The site on this gammaproteobacterial glutaredoxin family protein is a greasy patch of phenylalanine, leucine, methionine and proline side chains, bordered by arginines and lysines. A binder has to cover the nonpolar surface while accommodating the charges around it. Every structure and outcome here is a computational prediction, and none comes from an experiment.

Target sequence: MGTVTRTFFRGVRSALTPAMLAFDRFGKPTPVERSAEAQAEVDRACQDLTLYQFRTCPFCVKVRHEIHRLALPIALRDTREDPAAKEALQAGGGRTMVPCLAIAGEGSETRWLYESEEIKRYLRHRFEPASTG

Starting binder, with 64 residues and two helices at the interface: SNAELMEEAHREHDRFVRENGRAARDGFLAAGGSPSDVKEFMDIWAMISHIRIVLEVAARRARQ

Backbone model:
């Protein structure tokens, strides 16, 4: 029962993968524009951020597209292809669910923020450019 | 544009998951699905619903 079910799920996931990769590739939003100075500040802030995800996860696609829109060079770790990434996520965040944003704090513990909507809300709050001007 | 289509689809899928995700999980379990398979089932369910919503948004925009 379990082996047959897992094989079936693997087959279905494989059949859906081309569509998900196409959405990821061809659905990217136009990035925000910032002054060079403002972008440099953002780039430095992103050095403390890591997104645990995998390519075909629909919720991960949403977060990666928001990261792209906000022009955030956040490090990505793939939890399906990189066992070390899955182990780090389990050890640090306590769950292997993705997407998860790891937020390193100077002198404090890393914050492990789960749920795509919460991650997007955090990124917008922190990095959305002020009203144009 | 493809980006505007995808942004609309992402918002609709977020709403769809909020409104229907629990029922999908509960339905899988009620139909005899194993608790150990819930995560993989929900991943696939989310992929299928995302694809459907993208196609529906695309069709809707094509009629405009």
């Amino acid at each position: 029962m379990g082996t047959v079910t897992r094989t079936f799920f693997r087959g279905v996931r494989s059949a859906l993968t081309p569509a998900m990769l196409a959405f990821d590739r061809f659905g990217k939003p136009t990035p925000v524009e910032r002054s060079a100075e403002a972008q440099a500040e953002v780039d430095r802030a992103c050095q403390d951020l890591t997104l645990y995800q995998f390519r075909t996860c629909p919720f991960c696609v949403k977060v990666r597209h928001e990261i792209h829109r906000l022009a955030l060079p956040i490090a990505l770790r793939d939890t399906r292809e990189d066992p070390a990434a899955k182990e780090a996520l389990q050890a640090g965040g306590g769950r292997t669910m993705v997407p998860c944003l790891a937020i390193a704090g100077e002198g404090s513990e890393t914050r492990w923020l789960y749920e795509s909507e919460e991650i997007k809300r955090y990124l917008r709050h922190r990095f959305e450019p002020a009203s144009t001007g | 544009s493809n980006a505007e289509l995808m942004e609309e689809a992402h918002r609709e899928h977020d709403r769809f998951v909020r409104e229907n995700g629990r029922a999908a999980r509960d339905g899988f379990l009620a139909a005899g699905g194993s608790p150990s398979d819930v995560k993989e089932f929900m991943d696939i369910w989310a992929m299928i619903s995302h694809i459907r919503i993208v196609l529906e948004v695309a069709a809707r925009r094509a009629r405009q």

Each mutant carries one swap in the binder and is compared with the incumbent, the best design so far.

## Mutant 1: position 18

The swap p.Arg18Tyr, in helix 1, leaves computed binding about the same. Arg18 forms a salt bridge with target Glu117, whereas tyrosine finds no lasting partner. That bridge appears dispensable, and the starting design remains the incumbent.

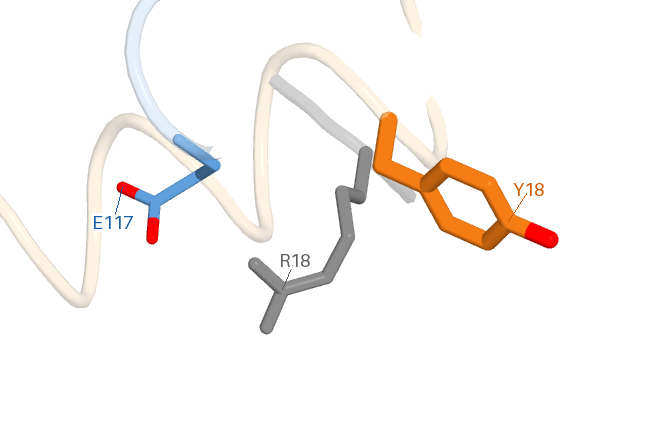
Binder p.Arg18Tyr beside target Glu117, with the old side chain in gray, the new one in orange and target residues in blue. The close-ups each come from a single predicted structure, whose polar contacts are dashed; only those that persist from model to model count as bonds in the text.

## Mutant 2: position 40

In helix 2, p.Glu40Phe is predicted to destabilize the complex. Glu40 lies against target Phe9 and pairs with Arg13. Phenylalanine touches both, plus Arg6 and Arg10, but cannot form a salt bridge. Binder Asp43 also loses its bridge to Arg13, and binder Phe28 and Asp37 leave Phe9. Despite new contacts elsewhere, a ring seems a poor trade for an acid among these arginines, so Glu40 stays.

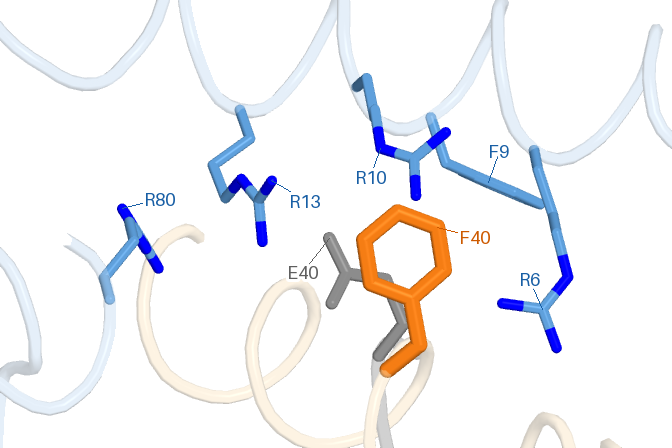
Binder p.Glu40Phe with target Arg6, Phe9, Arg10, Arg13 and Arg80.

## Mutant 3: position 50

Computed binding goes up with p.His50Phe. Histidine at this helix 2 position touches only target Pro58, while phenylalanine also reaches Met20 and Phe23. A nonpolar ring plausibly suits this greasy cluster better than a polar one. In helix 1, His10 gains target Val61 but loses its hydrogen bond to His65, and His13 lets go of target Lys62. This mutant becomes the incumbent.

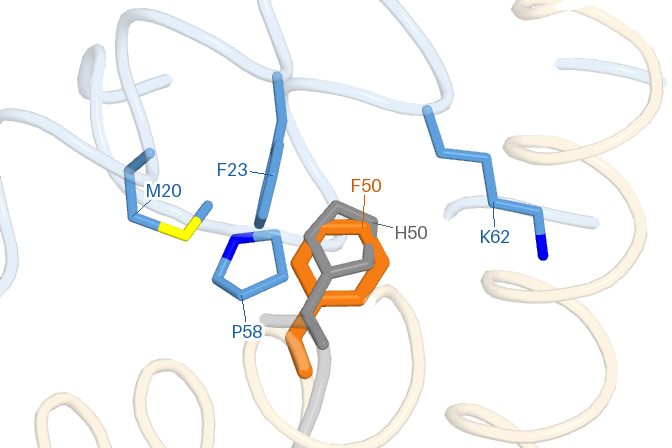
Binder p.His50Phe with target Met20, Phe23, Pro58 and Lys62.

## Mutant 4: position 37

The calculation is indifferent to p.Asp37Leu, in helix 2. In the incumbent, Asp37 bridges to target Arg6 and touches Phe9. Leucine rests against Thr5, Arg6 and Phe9, so added packing may offset the lost charge pair. The swap is not kept.

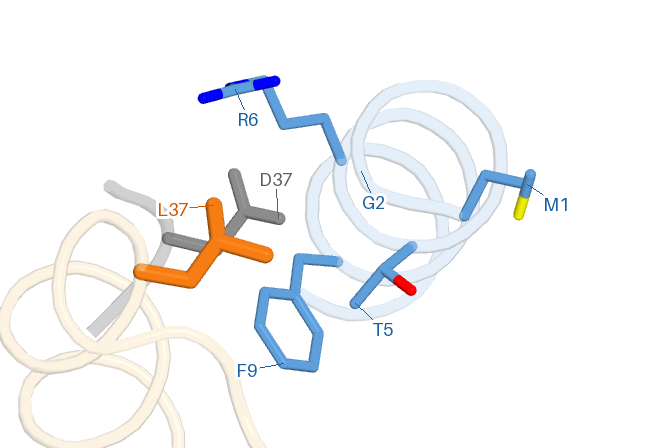
Binder p.Asp37Leu with target Thr5, Arg6 and Phe9.

## Mutant 5: position 50

The swap p.Phe50Arg is strongly disfavored by the calculation. Arginine keeps target Phe23, loses Met20 and Pro58, and brings a positive charge close to Lys62. The start of helix 1 also gives up its contacts with target Phe26 and Pro29. Lost packing and charge repulsion probably add up, and Phe50 stays.

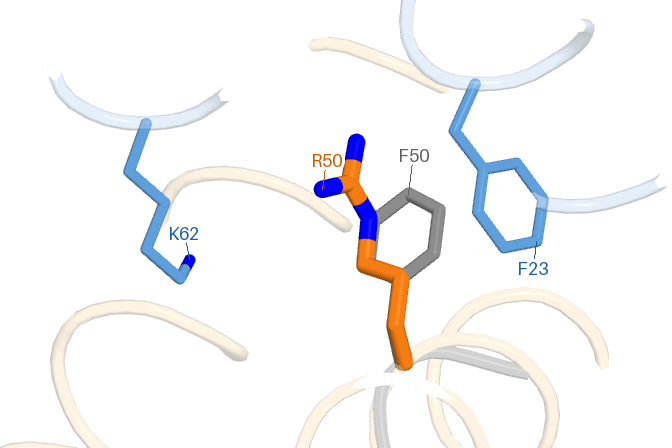
Binder p.Phe50Arg with target Phe23 and Lys62, the old binder superimposed on the new pose.

## Mutant 6: position 46

The predicted effect of p.Ala46His, in helix 2, is positive. The incumbent's alanine touches only target Phe59, while histidine lies against both Phe59 and Pro58. The larger, flat side chain likely covers surface that a methyl group leaves open. His46 joins Phe50 in the new incumbent.

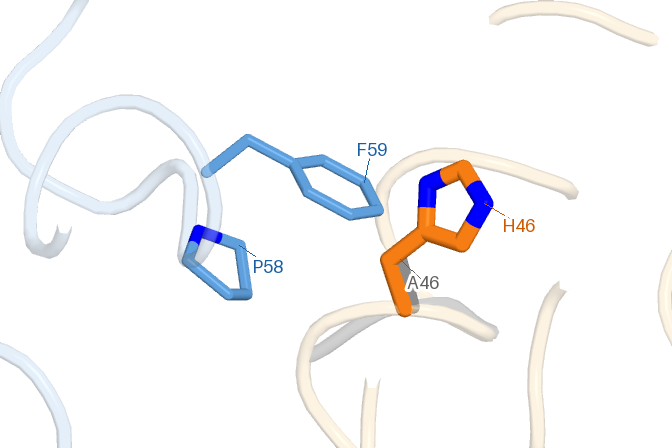
Binder p.Ala46His with target Pro58 and Phe59.

## Mutant 7: position 40

Shortening the acid with p.Glu40Asp is predicted to be harmless, though no gain. Glu40 by now bridges to target Arg13 and Arg80. Aspartate misses Arg80 but keeps Arg13 and the contact with Phe9, which suggests that charge matters more than reach. The incumbent is unchanged.

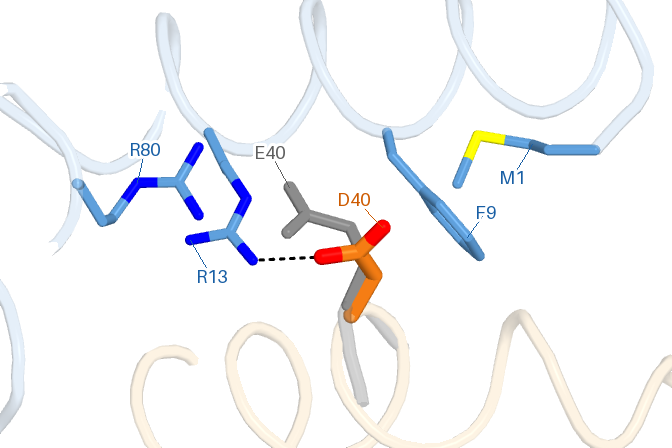
Binder p.Glu40Asp with target Phe9, Arg13 and Arg80.

## Mutant 8: position 10

Back in helix 1, p.His10Phe is predicted to stabilize the complex. His10 sits against target Val61 and Lys62, and phenylalanine keeps both while adding His65. The histidine had already lost its hydrogen bond to His65, so a nonpolar ring probably gains packing at little polar cost. Phe10 is carried forward with His46 and Phe50.

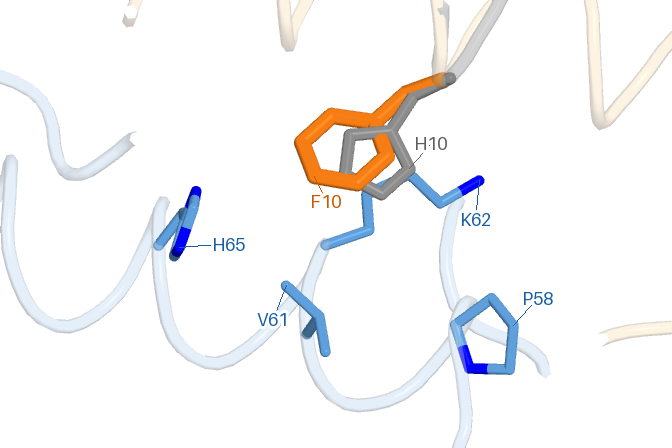
Binder p.His10Phe with target Pro58, Val61, Lys62 and His65.

## Mutant 9: position 40

With Phe10 in place, p.Glu40Asp makes no real difference to computed binding. This time aspartate matches glutamate, touching target Phe9 and bridging to both Arg13 and Arg80. Either acid seems to serve, and Glu40 is retained.

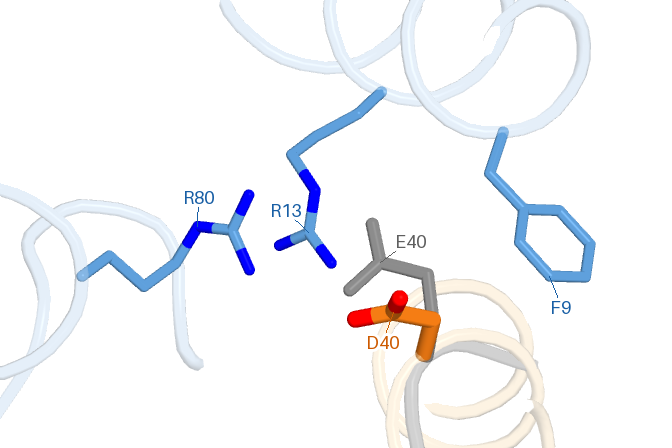
Binder p.Glu40Asp in the Phe10 background, with target Phe9, Arg13 and Arg80.

## Mutant 10: position 36

For p.Ser36Glu, in helix 2, the predicted effect is neutral. Serine only grazes target Arg6, and glutamate makes no persistent contact. Placing an acid near an arginine does not guarantee a salt bridge. Ser36 stays.

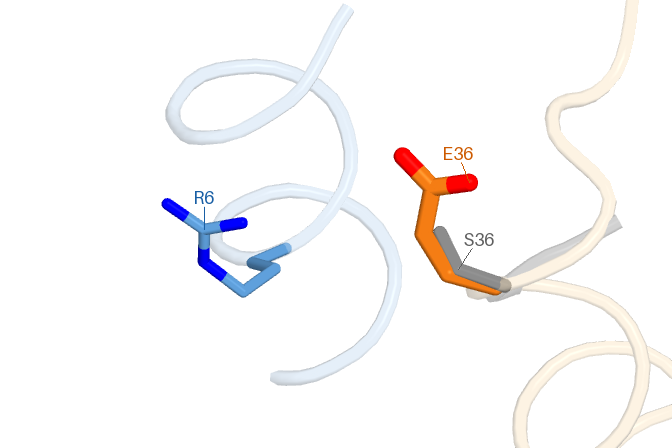
Binder p.Ser36Glu near target Arg6.

## Mutant 11: position 14

Computed binding holds roughly level with p.Asp14Tyr, in helix 1. Asp14 pairs with target Lys62 but sits near the like charge of Glu117. Tyrosine removes both the attraction and the repulsion, and leans on Glu117 instead. These changes may cancel, and the incumbent stands.

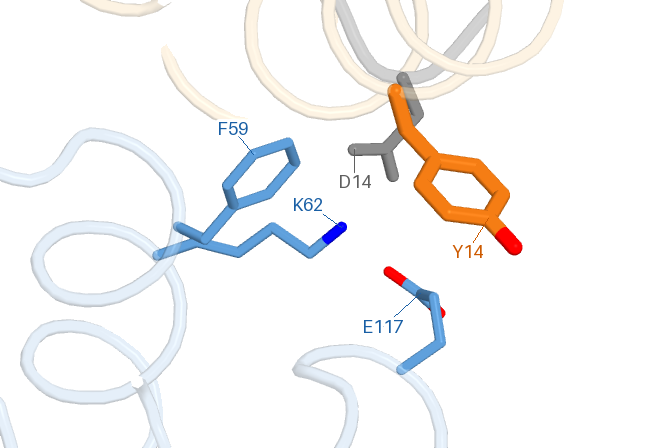
Binder p.Asp14Tyr with target Phe59, Lys62 and Glu117.

## Mutant 12: position 50

The swap p.Phe50Leu is predicted to be harmful. Leucine holds target Phe23 and Pro58 but falls short of Met20. Helix 1 loses its contacts with target Phe26, Pro29 and Lys120, although binder His13 regains Lys62. Being hydrophobic is apparently not enough here, and the swap is dropped.

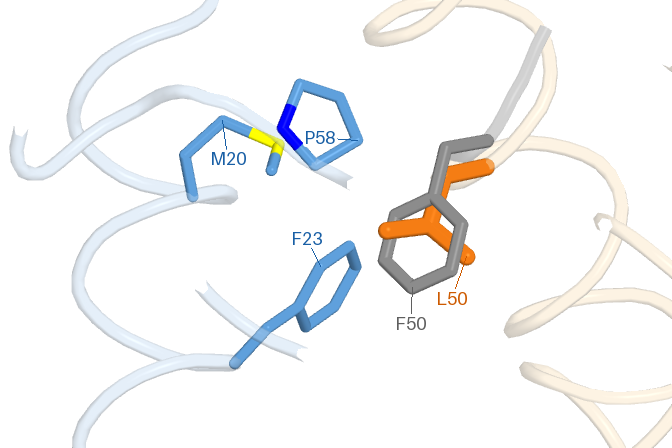
Binder p.Phe50Leu with target Met20, Phe23 and Pro58.

## Mutant 13: position 10

With p.Phe10Leu, computed binding goes down. Leucine keeps only target Lys62, giving up Val61 and His65, and binder Glu7 loses its salt bridge to target Lys120. In helix 2, Asp43 and Met47 lose target Phe54 and Pro58, respectively. The branched side chain seems unable to span what the ring covers, so Phe10 remains.

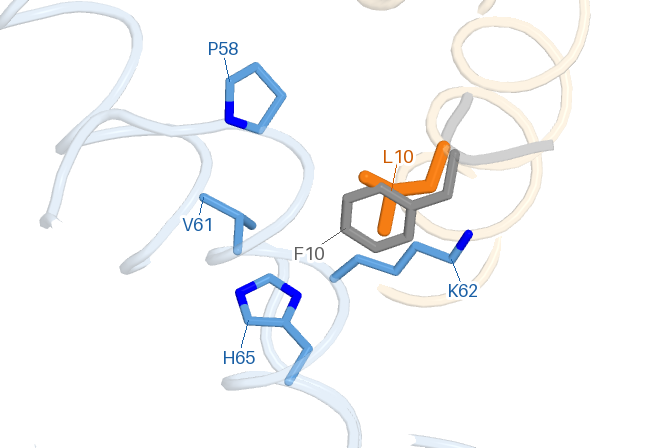
Binder p.Phe10Leu with target Pro58, Val61, Lys62 and His65.

## Mutant 14: position 50

The calculation disfavors p.Phe50Met. Methionine touches target Met20, Phe23 and Pro58, as phenylalanine does, and adds Lys62, so its own contacts do not explain the result. A rigid ring may fit more snugly than a flexible chain. Helix 1 also loses target Phe26, Gly27 and Lys120, which may contribute. The incumbent keeps Phe50.

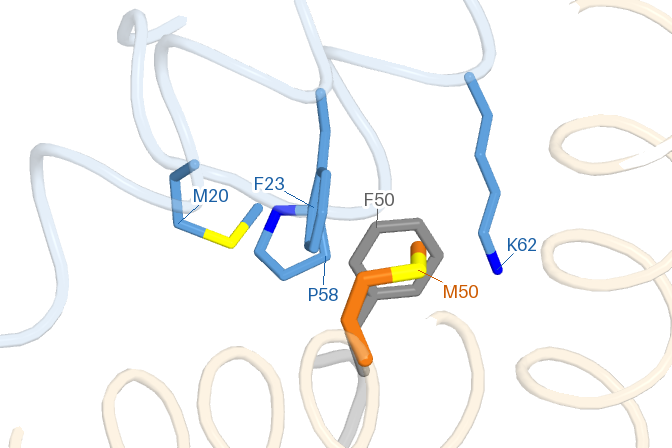
Binder p.Phe50Met with target Met20, Phe23, Pro58 and Lys62.

## Mutant 15: position 37

The swap p.Asp37Tyr is predicted to be neither helpful nor harmful. Tyrosine trades the salt bridge with target Arg6 for packing against Thr5 and Arg6, keeps Phe9, and hydrogen bonds to the Gly2 backbone. Binder Asp43 loses its bridge to target Arg80. As with leucine, gains and losses seem to balance, and Asp37 stays.

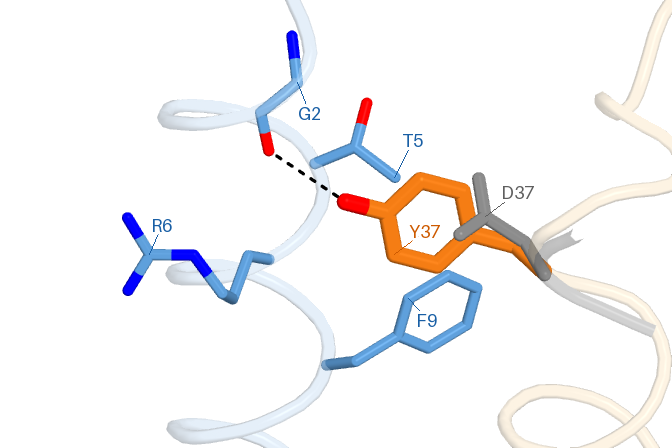
Binder p.Asp37Tyr with target Gly2, Thr5, Arg6 and Phe9.

## Mutant 16: position 10

The predicted effect of p.Phe10Val is negative. Like leucine, valine touches target Lys62 but misses Val61 and His65, and the bridge from binder Glu7 to target Lys120 disappears. Binder His13 and Phe50 pick up contacts with Lys62, apparently too little to replace the ring. The swap is not adopted.

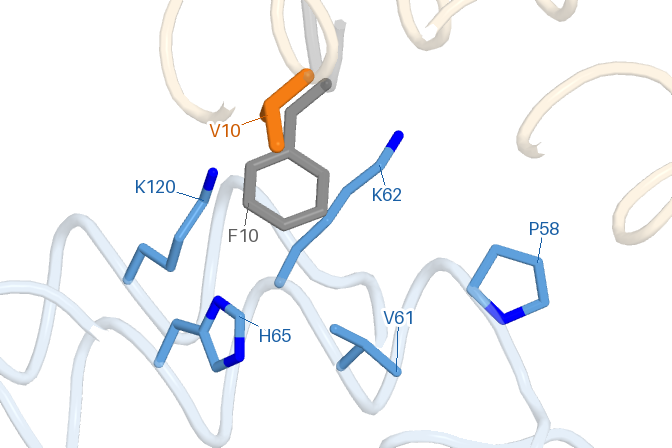
Binder p.Phe10Val with target Pro58, Val61, Lys62, His65 and Lys120.

## What this target wants

The best design is mutant 8, which combines p.His10Phe, p.Ala46His and p.His50Phe. Its modelled interface is confident, and its predicted binding is far better than that of the starting design.

Final sequence: SNAELMEEAFREHDRFVRENGRAARDGFLAAGGSPSDVKEFMDIWHMISFIRIVLEVAARRARQ

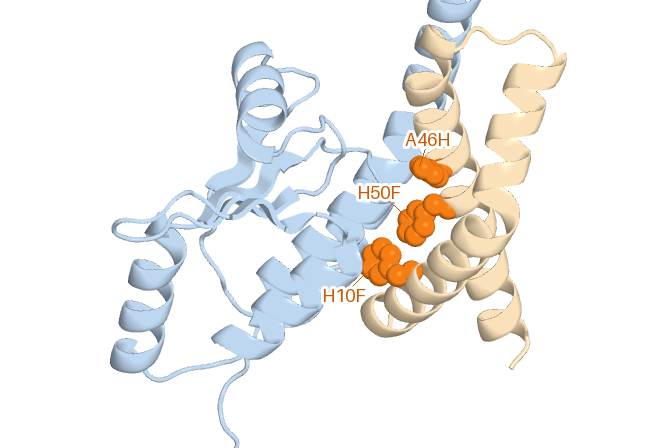
The final complex, with the target in pale blue, the binder in pale orange and the side chains that differ from the start as orange spheres.

The predictions favor rings at three binder positions: phenylalanine at 50 against target Met20, Phe23 and Pro58; phenylalanine at 10 against Val61, Lys62 and His65; and histidine over alanine at 46, against Pro58 and Phe59. Binder Met47, Ile48, Ile51 and Val54 complete the modelled core over target Leu16, Ala19, Met20 and Phe23, though no swap tests them.

At the rim, the calculation prefers an acid of either length at binder position 40, facing target Arg13 and Arg80. It is indifferent to the swaps tried at 14, 18, 36 and 37, even where a salt bridge is lost. It disfavors phenylalanine at 40, aliphatic replacements for the rings at 10 and 50, and above all arginine at 50, in the nonpolar patch beside target Lys62.